Q: What surface does this antibody Fv cover on its target, an antibiotic biosynthesis monooxygenase from Actinomycetota?

The target sequence is: MAARGRVVFLVRVAPEKADAFLAAYEQVRHDVARGVPGHVRDQVCRSATDPEQWLITSEWDALEDFEAWERSPEHVDLVRPLRACFTDARSLRFTVVAETTRATPAPLPVP

The starting design is: VH: QVQLVQSGAEVKKPGASVKVSCKAFGYTFTLYLMHWVRQAPGQGLEWVGWIYPKNGKTNYAQKFQGRVTMTRDTSISTAYMELSRLRSDDTAVYYCARFPQDGSDSYIWGQGTMVTVSS VL: DIQMTQSPSSVSASVGDRVTIACRASESIGLGLNWYQQRPGKAPQLLIYAASYLASGVPSRFSGSGSGTDFTLTINSLQPEDFATYYCQQYFSSRPTFGGGTKLEIK

In silico complex, binder last:
Amino acid sequence: MAARGRVVFLVRVAPEKADAFLAAYEQVRHDVARGVPGHVRDQVCRSATDPEQWLITSEWDALEDFEAWERSPEHVDLVRPLRACFTDARSLRFTVVAETTRATPAPLPVP
Amino acid sequence: QVQLVQSGAEVKKPGASVKVSCKAFGYTFTLYLMHWVRQAPGQGLEWVGWIYPKNGKTNYAQKFQGRVTMTRDTSISTAYMELSRLRSDDTAVYYCARFPQDGSDSYIWGQGTMVTVSS
Amino acid sequence: DIQMTQSPSSVSASVGDRVTIACRASESIGLGLNWYQQRPGKAPQLLIYAASYLASGVPSRFSGSGSGTDFTLTINSLQPEDFATYYCQQYFSSRPTFGGGTKLEIK
Repeated sequence: MAARGRVVFLVRVAPEKADAFLAAYEQVRHDVARGVPGHVRDQVCRSATDPEQWLITSEWDALEDFEAWERSPEHVDLVRPLRACFTDARSLRFTVVAETTRATPAPLPVP
Repeated sequence: QVQLVQSGAEVKKPGASVKVSCKAFGYTFTLYLMHWVRQAPGQGLEWVGWIYPKNGKTNYAQKFQGRVTMTRDTSISTAYMELSRLRSDDTAVYYCARFPQDGSDSYIWGQGTMVTVSS
Repeated sequence: DIQMTQSPSSVSASVGDRVTIACRASESIGLGLNWYQQRPGKAPQLLIYAASYLASGVPSRFSGSGSGTDFTLTINSLQPEDFATYYCQQYFSSRPTFGGGTKLEIK
């Protein structure tokens, strides 16, 4: 079983483009989740201290699945509205070495 | 070691067709779009189209719709561009290329194939 | 398709000069711009990708800037080998297009 992939996309968006950026992400996120092999989850985050700094992070069954998606012509056209909002962008790719998740709490008793 | 090697120069008459080949070495041919770009003598670069070797999907510049056909043979890592109903203004060097993607400077151009169309 | 307009179409300069080349897109392309150098009889070579990142092996006298629709390539302290033609290319869409080129000639 291949190790999971983590992609971190650090982007800057001018304050007046923040709503357009989030609207574009809304369109893209659902299409990716439905149709892209190996996609696990996606998050968009805004910096707590710099309102122009954003993070899009995604998890993949394998980093190779992301790389296949990124190279595809479908990816290029799908992400155009998103990329139109950037004033700076940097992509970082990782293979997950270790992972810790919160333990699932036991179900609550029926009242 | 990453290399694109193109077929040799062609001389054609107006109305004929030409098929240029581009063989890939040193990388996984099916993983990247293959673009075709032409350059008429003394002129700029003009994008012709691409093929995605993984599935054979193509996309052509509007100007070439109906005259260009791009194909590939994944068993020999080779892409092809065929241009039909040739005119004298199709005289150009034709390049195959793999362009850089976001966040990367990984790219390669073939050596170019001169296609001359003359009476 | 996205039109890329380069200016100037040609420039004469001397070794040691600073040269600035502009590229304008007909619509926002974010950071989706490459710059290439082409010497006579050769295939283009990548200088700058993602608008501002220097390609491997490219001298630091080259720099790129801009986002959206307006982009600039700057060559500081020209060297004899820099006399060539320069092209911008958008890759923002799946139908990439090139600027018309800027020929840099020795004065």

A: It covers a helical stretch from E70 to A84 and the strand that follows. Broadly, the heavy chain sits over target R71 to E74, and the light chain over V76 to A89. All structures and outcomes here are computed predictions of binding, not measurements. Numbering is sequential along each chain, and residues with no chain label belong to the target.

Q: What happens in the first trial, with heavy-chain Y52D and D102T?

A: The variant is expected to be a weaker binder, so the start remains the current lead. Heavy-chain Y52 in CDR-H2 rests against S72 and P73, while heavy-chain D102 in CDR-H3 forms a salt bridge with R83. With both replaced, no reliable pose emerges, and either loss could be responsible.

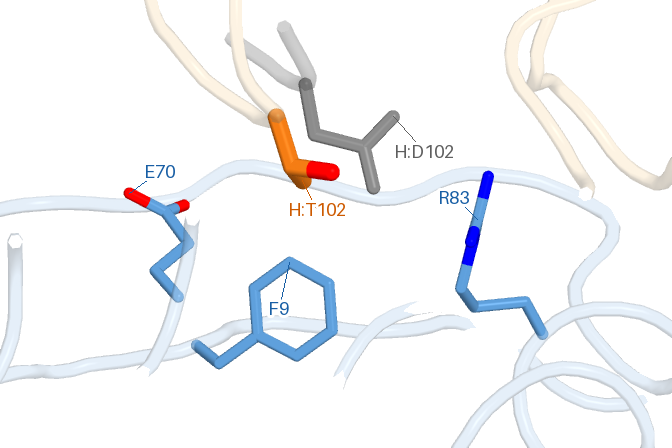
Heavy-chain D102T is shown with the old side chain gray, the new one orange, and target F9, E70 and R83 blue. These views use one predicted model apiece and draw its polar contacts as dashes; the description keeps to bonds found in a majority of the models.

Q: How about heavy-chain L31G with light-chain G32F, each in its chain's first CDR?

A: Predicted affinity is far higher, and this becomes the current lead. The heavy-chain glycine gives up leucine's packing against R71 but keeps the backbone hydrogen bond. Light-chain F32 reaches R83 and F86, where glycine had no steady partner. The ring plausibly fills an empty space, though this trial cannot divide the credit.

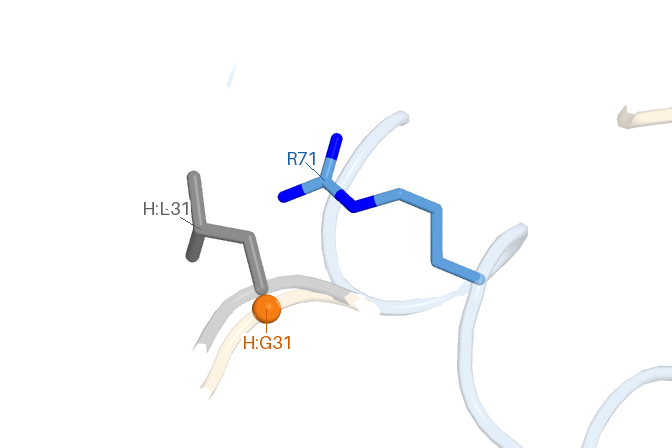
Heavy-chain L31G is shown beside target R71.

Q: And heavy-chain Y32W with light-chain F92R?

A: That pair ranks far lower and is dropped. In the current lead, heavy-chain Y32 lies against R71, and light-chain F92 in CDR-L3 against R80, R83 and A84. An arginine might be repelled by those two target arginines, but the variant cannot be placed confidently, and the bulkier tryptophan may also matter.

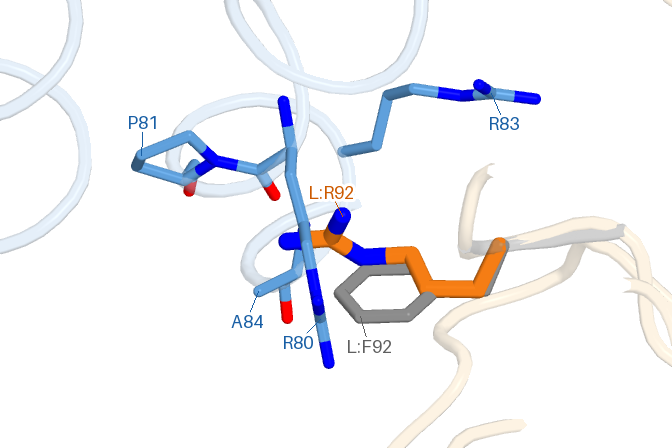
Light-chain F92R is laid onto the earlier pose, with target R80, P81, R83 and A84.

Q: What does light-chain S93G do?

A: Predicted affinity is about the same, so serine stays. Either residue only grazes the helix around V76 and R80. Light-chain F92 gains a backbone hydrogen bond to R83 while light-chain S94 loses its packing against V76, changes that may offset each other.

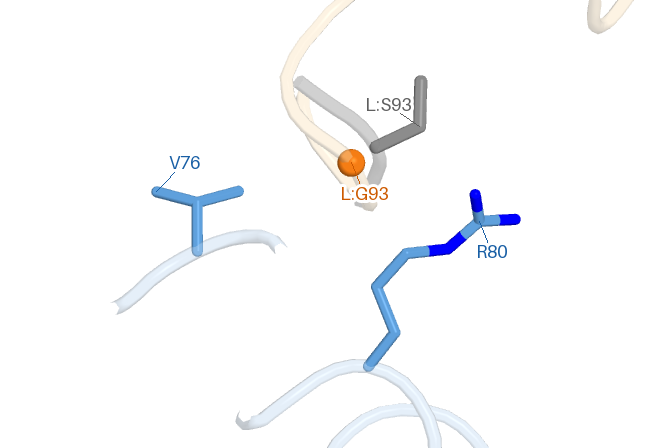
Light-chain S93G is shown near target V76 and R80.

Q: What about light-chain L31H in CDR-L1?

A: It is expected to hurt and is not kept. Leucine sits against F86, D88 and A89, where the target's strand begins. The more polar histidine merely brushes this patch, and neighbouring light-chain F32 loses its contact with F86.

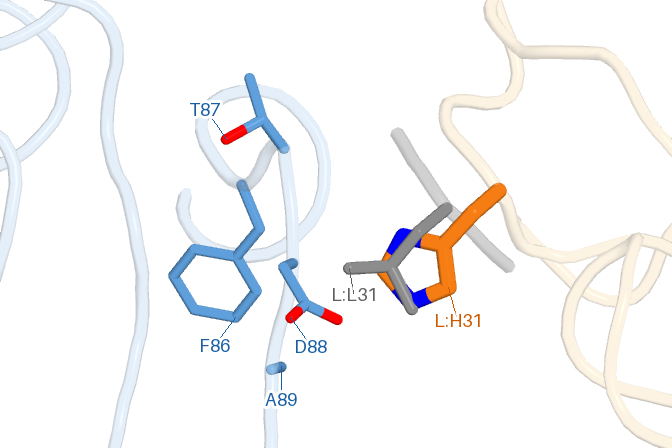
Light-chain L31H is shown with target F86, T87, D88 and A89.

Q: How does light-chain F32V fare?

A: It is a poorer predicted binder, so phenylalanine stays. Valine still meets R83 but no longer F86, and light-chain Y53 loses a hydrogen bond to D88. Both side chains are hydrophobic, which suggests that the ring's reach matters.

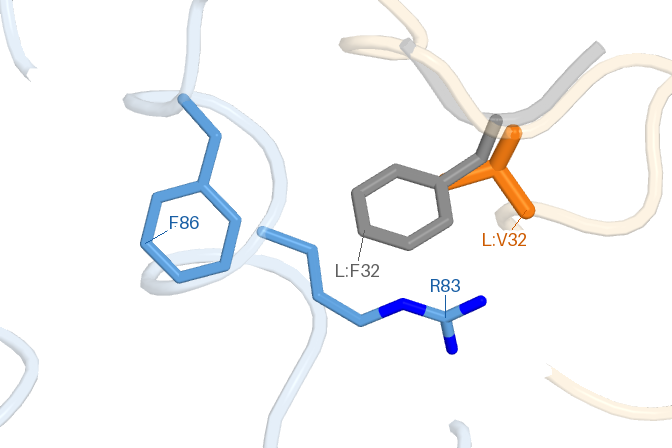
Light-chain F32V is shown with target R83 and F86.

Q: What comes of heavy-chain Y32R with light-chain Y53F?

A: Predicted affinity is far lower, and neither is kept. The arginine still touches R71 but brings two positive charges together, and heavy-chain G31 loses its backbone bond there. In CDR-L2, phenylalanine lacks tyrosine's hydroxyl, and the hydrogen bond to D88 disappears. Both substitutions could contribute.

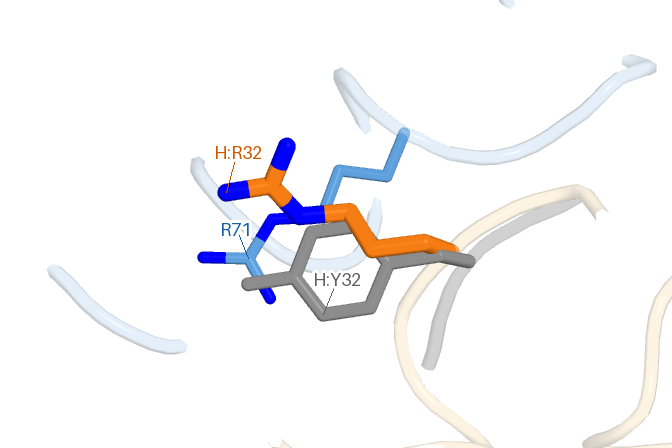
Heavy-chain Y32R is shown beside target R71.

Q: And heavy-chain G31K with light-chain Y91P?

A: The pair ranks about level with the current lead, which stands. Lysine keeps the backbone bond to R71 and adds packing, but also a like charge. Proline loses tyrosine's backbone bond to R83. Elsewhere, light-chain S28, S93 and S94 gain contacts with A84, R80 and D77 respectively, while heavy-chain D102 loses its backbone bond to R93. Gains and losses may cancel.

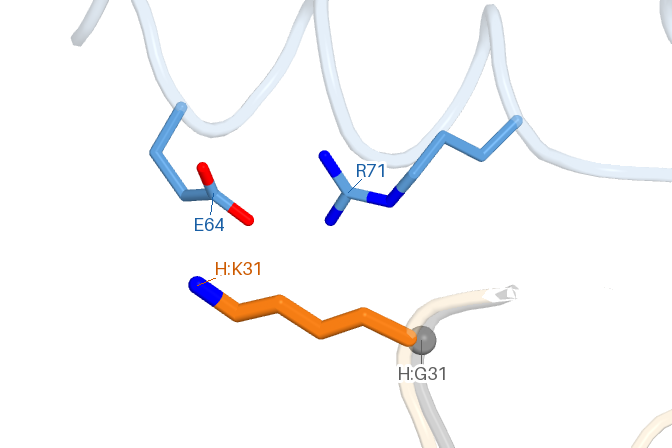
Heavy-chain G31K is shown with target E64 and R71.

Q: What about heavy-chain Q101F with light-chain Y53R?

A: Predicted affinity is essentially unchanged, and neither is carried forward. The CDR-H3 phenylalanine touches E70 as well as glutamine's partner, R71. The light-chain arginine trades the hydrogen bond to D88 for one to the A89 backbone and lies against the similarly charged R90. One substitution could be masking the other.

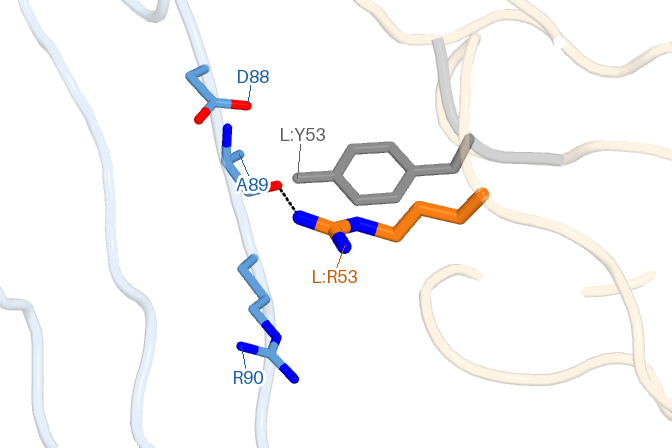
Light-chain Y53R is shown with target D88, A89 and R90.

Q: How does light-chain L31A compare?

A: It is expected to be a stronger binder and becomes the current lead. Alanine only skims F86, T87 and D88, giving up leucine's packing. However, light-chain Y53 now meets R90, and light-chain S67 in the framework meets T87. A smaller residue may let the surrounding surface settle against the strand.

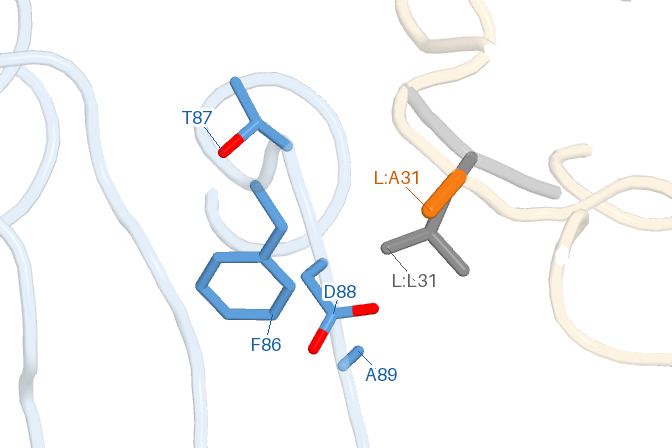
Light-chain L31A is shown with target F86, T87, D88 and A89.

Q: What does light-chain Y53R do alone, on this design?

A: It ranks lower, so tyrosine stays. Tyrosine hydrogen-bonds to D88 and rests against both D88 and R90. Arginine makes a salt bridge with D88 and bonds to the A89 backbone, but puts its charge beside R90. That repulsion may outweigh the new bonds.

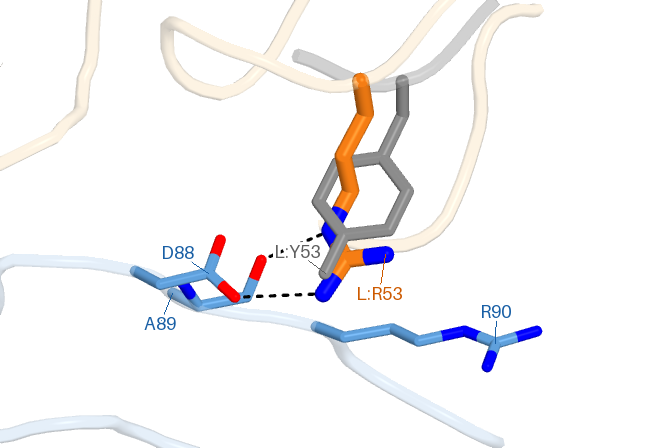
Light-chain Y53R is shown beside target D88, A89 and R90.

Q: And light-chain Y53Q?

A: It is a far poorer predicted binder and is set aside. Glutamine is neutral and can form hydrogen bonds, yet it holds neither D88 nor R90. Tyrosine's advantage seems to be a rigid ring that lies against one while presenting a hydroxyl to the other.

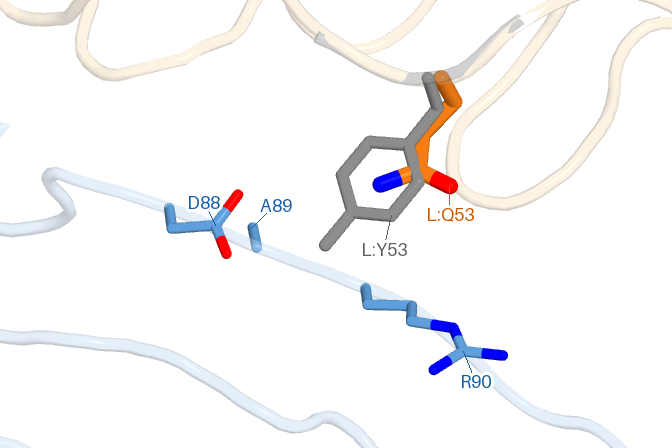
Light-chain Y53Q is shown with target D88, A89 and R90.

Q: What happens with light-chain Y91R in CDR-L3?

A: It is expected to help and joins the current lead. Arginine makes the same backbone hydrogen bond to R83 as tyrosine, so its own contacts do not explain the gain. Elsewhere, heavy-chain Q101 gains a bond to the E70 backbone and light-chain A31 settles against D88, while light-chain S94 loses its packing with V76. The effect may be indirect.

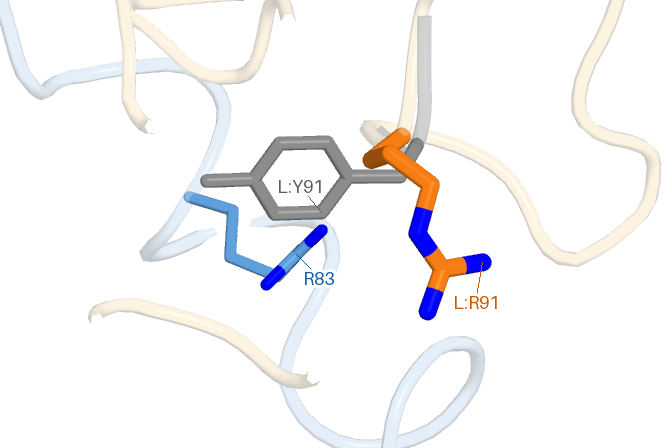
Light-chain Y91R is shown beside target R83.

Q: How about light-chain A31P?

A: Predicted affinity is higher, making this the current lead. Alanine touches D88 and shares a backbone hydrogen bond with F86. Proline gives up that bond but nestles against F86, T87 and D88. Its compact ring probably fits the patch and may also stiffen the loop.

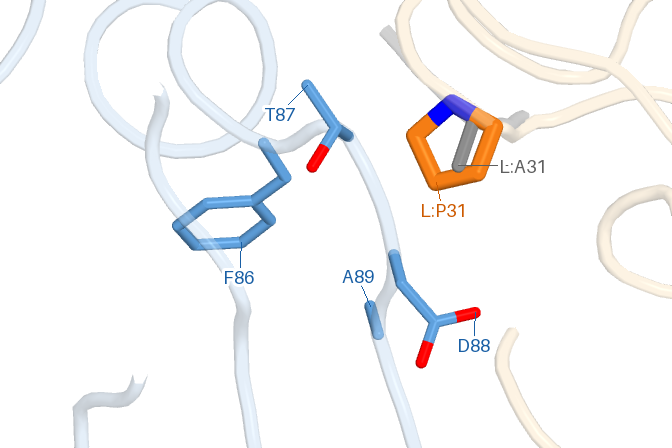
Light-chain A31P is shown with target F86, T87, D88 and A89.

Q: What does heavy-chain G103L do in CDR-H3?

A: It is expected to be a much weaker binder, so glycine stays. Glycine scarcely reaches S91, and the leucine variant has no dependable pose to interpret. The loop may need glycine's backbone freedom, or simply lack room for a side chain.

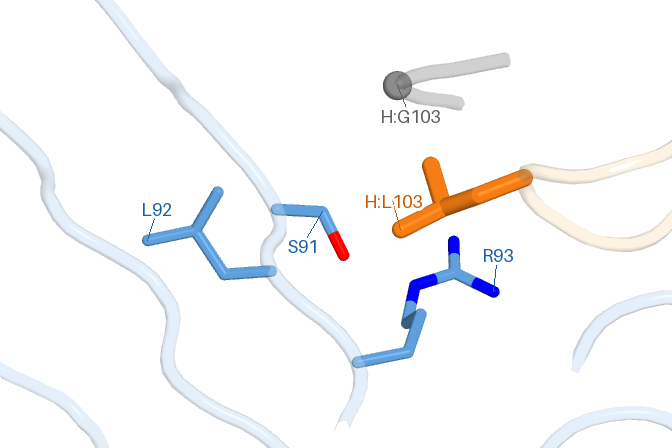
Heavy-chain G103L is laid onto the earlier pose, with target S91, L92 and R93.

Q: And light-chain P31G?

A: It ranks far lower, and proline is retained. Packing across F86, T87 and D88 dwindles to a faint touch on F86, and light-chain F32 loses contact with A89. Smallness alone is apparently insufficient, since glycine offers little surface and may loosen the loop.

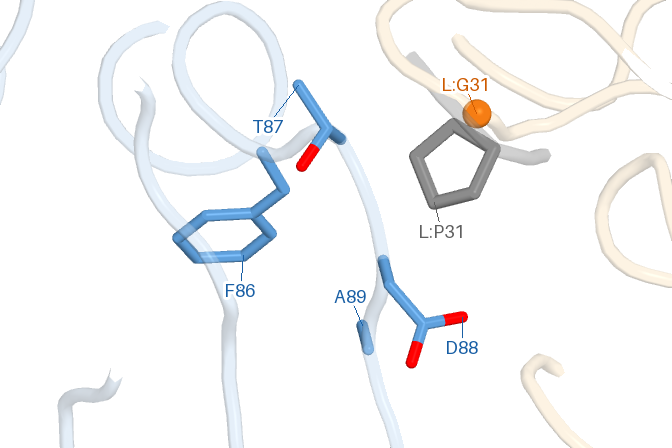
Light-chain P31G is shown with target F86, T87, D88 and A89.

Q: What about heavy-chain Y32L with light-chain G30A?

A: Together they are expected to hurt greatly, and both are dropped. Their own contacts change little: leucine still meets R71, and alanine, like glycine, grazes R83 and F86. But heavy-chain G31 loses its bond to R71, heavy-chain K57 loses its salt bridge with E74, and heavy-chain R98 brings positive charge near R71. New packing elsewhere, against F9 and V76, apparently fails to compensate. Neither substitution can be singled out.

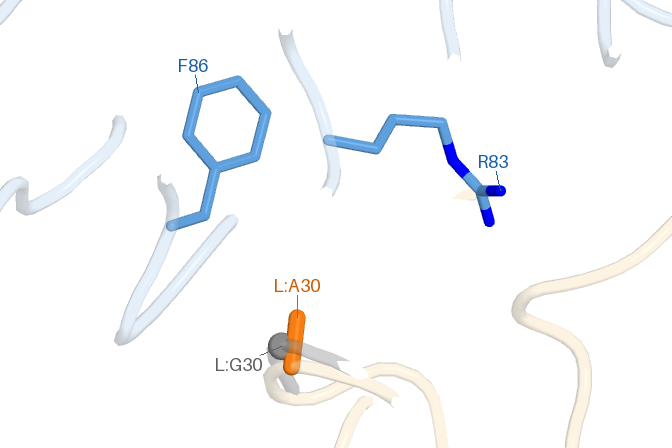
Light-chain G30A is shown with target R83 and F86.

Q: How does heavy-chain W50V in CDR-H2 fare?

A: Predicted affinity is much lower, so tryptophan stays. Its broad ring rests against P73, whereas valine finds no steady partner. Heavy-chain L33 and Y52 lose P73 too, and heavy-chain D102 ends up near the similarly charged E70. Tryptophan seems to organise a whole cluster around the target's proline.

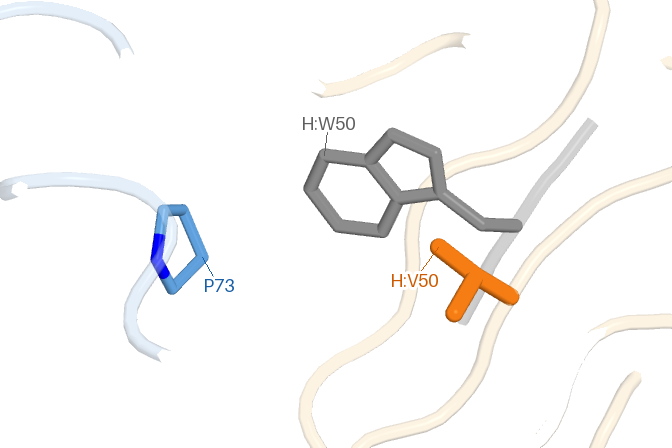
Heavy-chain W50V is shown beside target P73.

Q: Which design ranks highest overall?

A: The one carrying heavy-chain L31G and light-chain L31P, G32F and Y91R. It is a far better predicted binder than the start, with a confidently modelled interface.

Its sequence is: VH: QVQLVQSGAEVKKPGASVKVSCKAFGYTFTGYLMHWVRQAPGQGLEWVGWIYPKNGKTNYAQKFQGRVTMTRDTSISTAYMELSRLRSDDTAVYYCARFPQDGSDSYIWGQGTMVTVSS VL: DIQMTQSPSSVSASVGDRVTIACRASESIGPFLNWYQQRPGKAPQLLIYAASYLASGVPSRFSGSGSGTDFTLTINSLQPEDFATYYCQQRFSSRPTFGGGTKLEIK

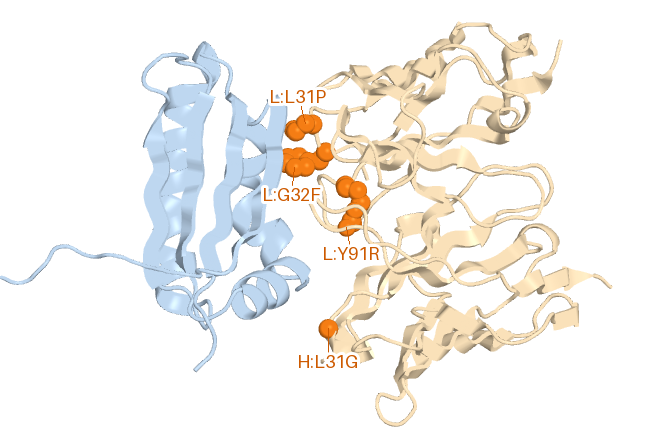
The whole final complex is shown with the target pale blue, the binder pale orange, and side chains that differ from the start as orange spheres.

Q: What does this target want from a binder?

A: Along R83 to R90, the predictions favor a compact residue at light-chain 31, with proline the best of those tried, an aromatic ring at light-chain 32, and tyrosine at light-chain 53 to span D88 and R90. They also favor arginine at light-chain 91, for unclear reasons, heavy-chain W50 against P73, and glycine at heavy-chain 103.

Heavy-chain Y32 and Y52 and light-chain F92 supply further aromatic packing, and heavy-chain D102 pairs with R83, though these are only varied in paired substitutions. Heavy-chain K57 and light-chain E27 make modelled salt bridges with E74 and R80.

The predictions argue against shrinking the contacting rings, stripping light-chain 31 to glycine, or swapping an aromatic that lies against a target arginine for another positive charge.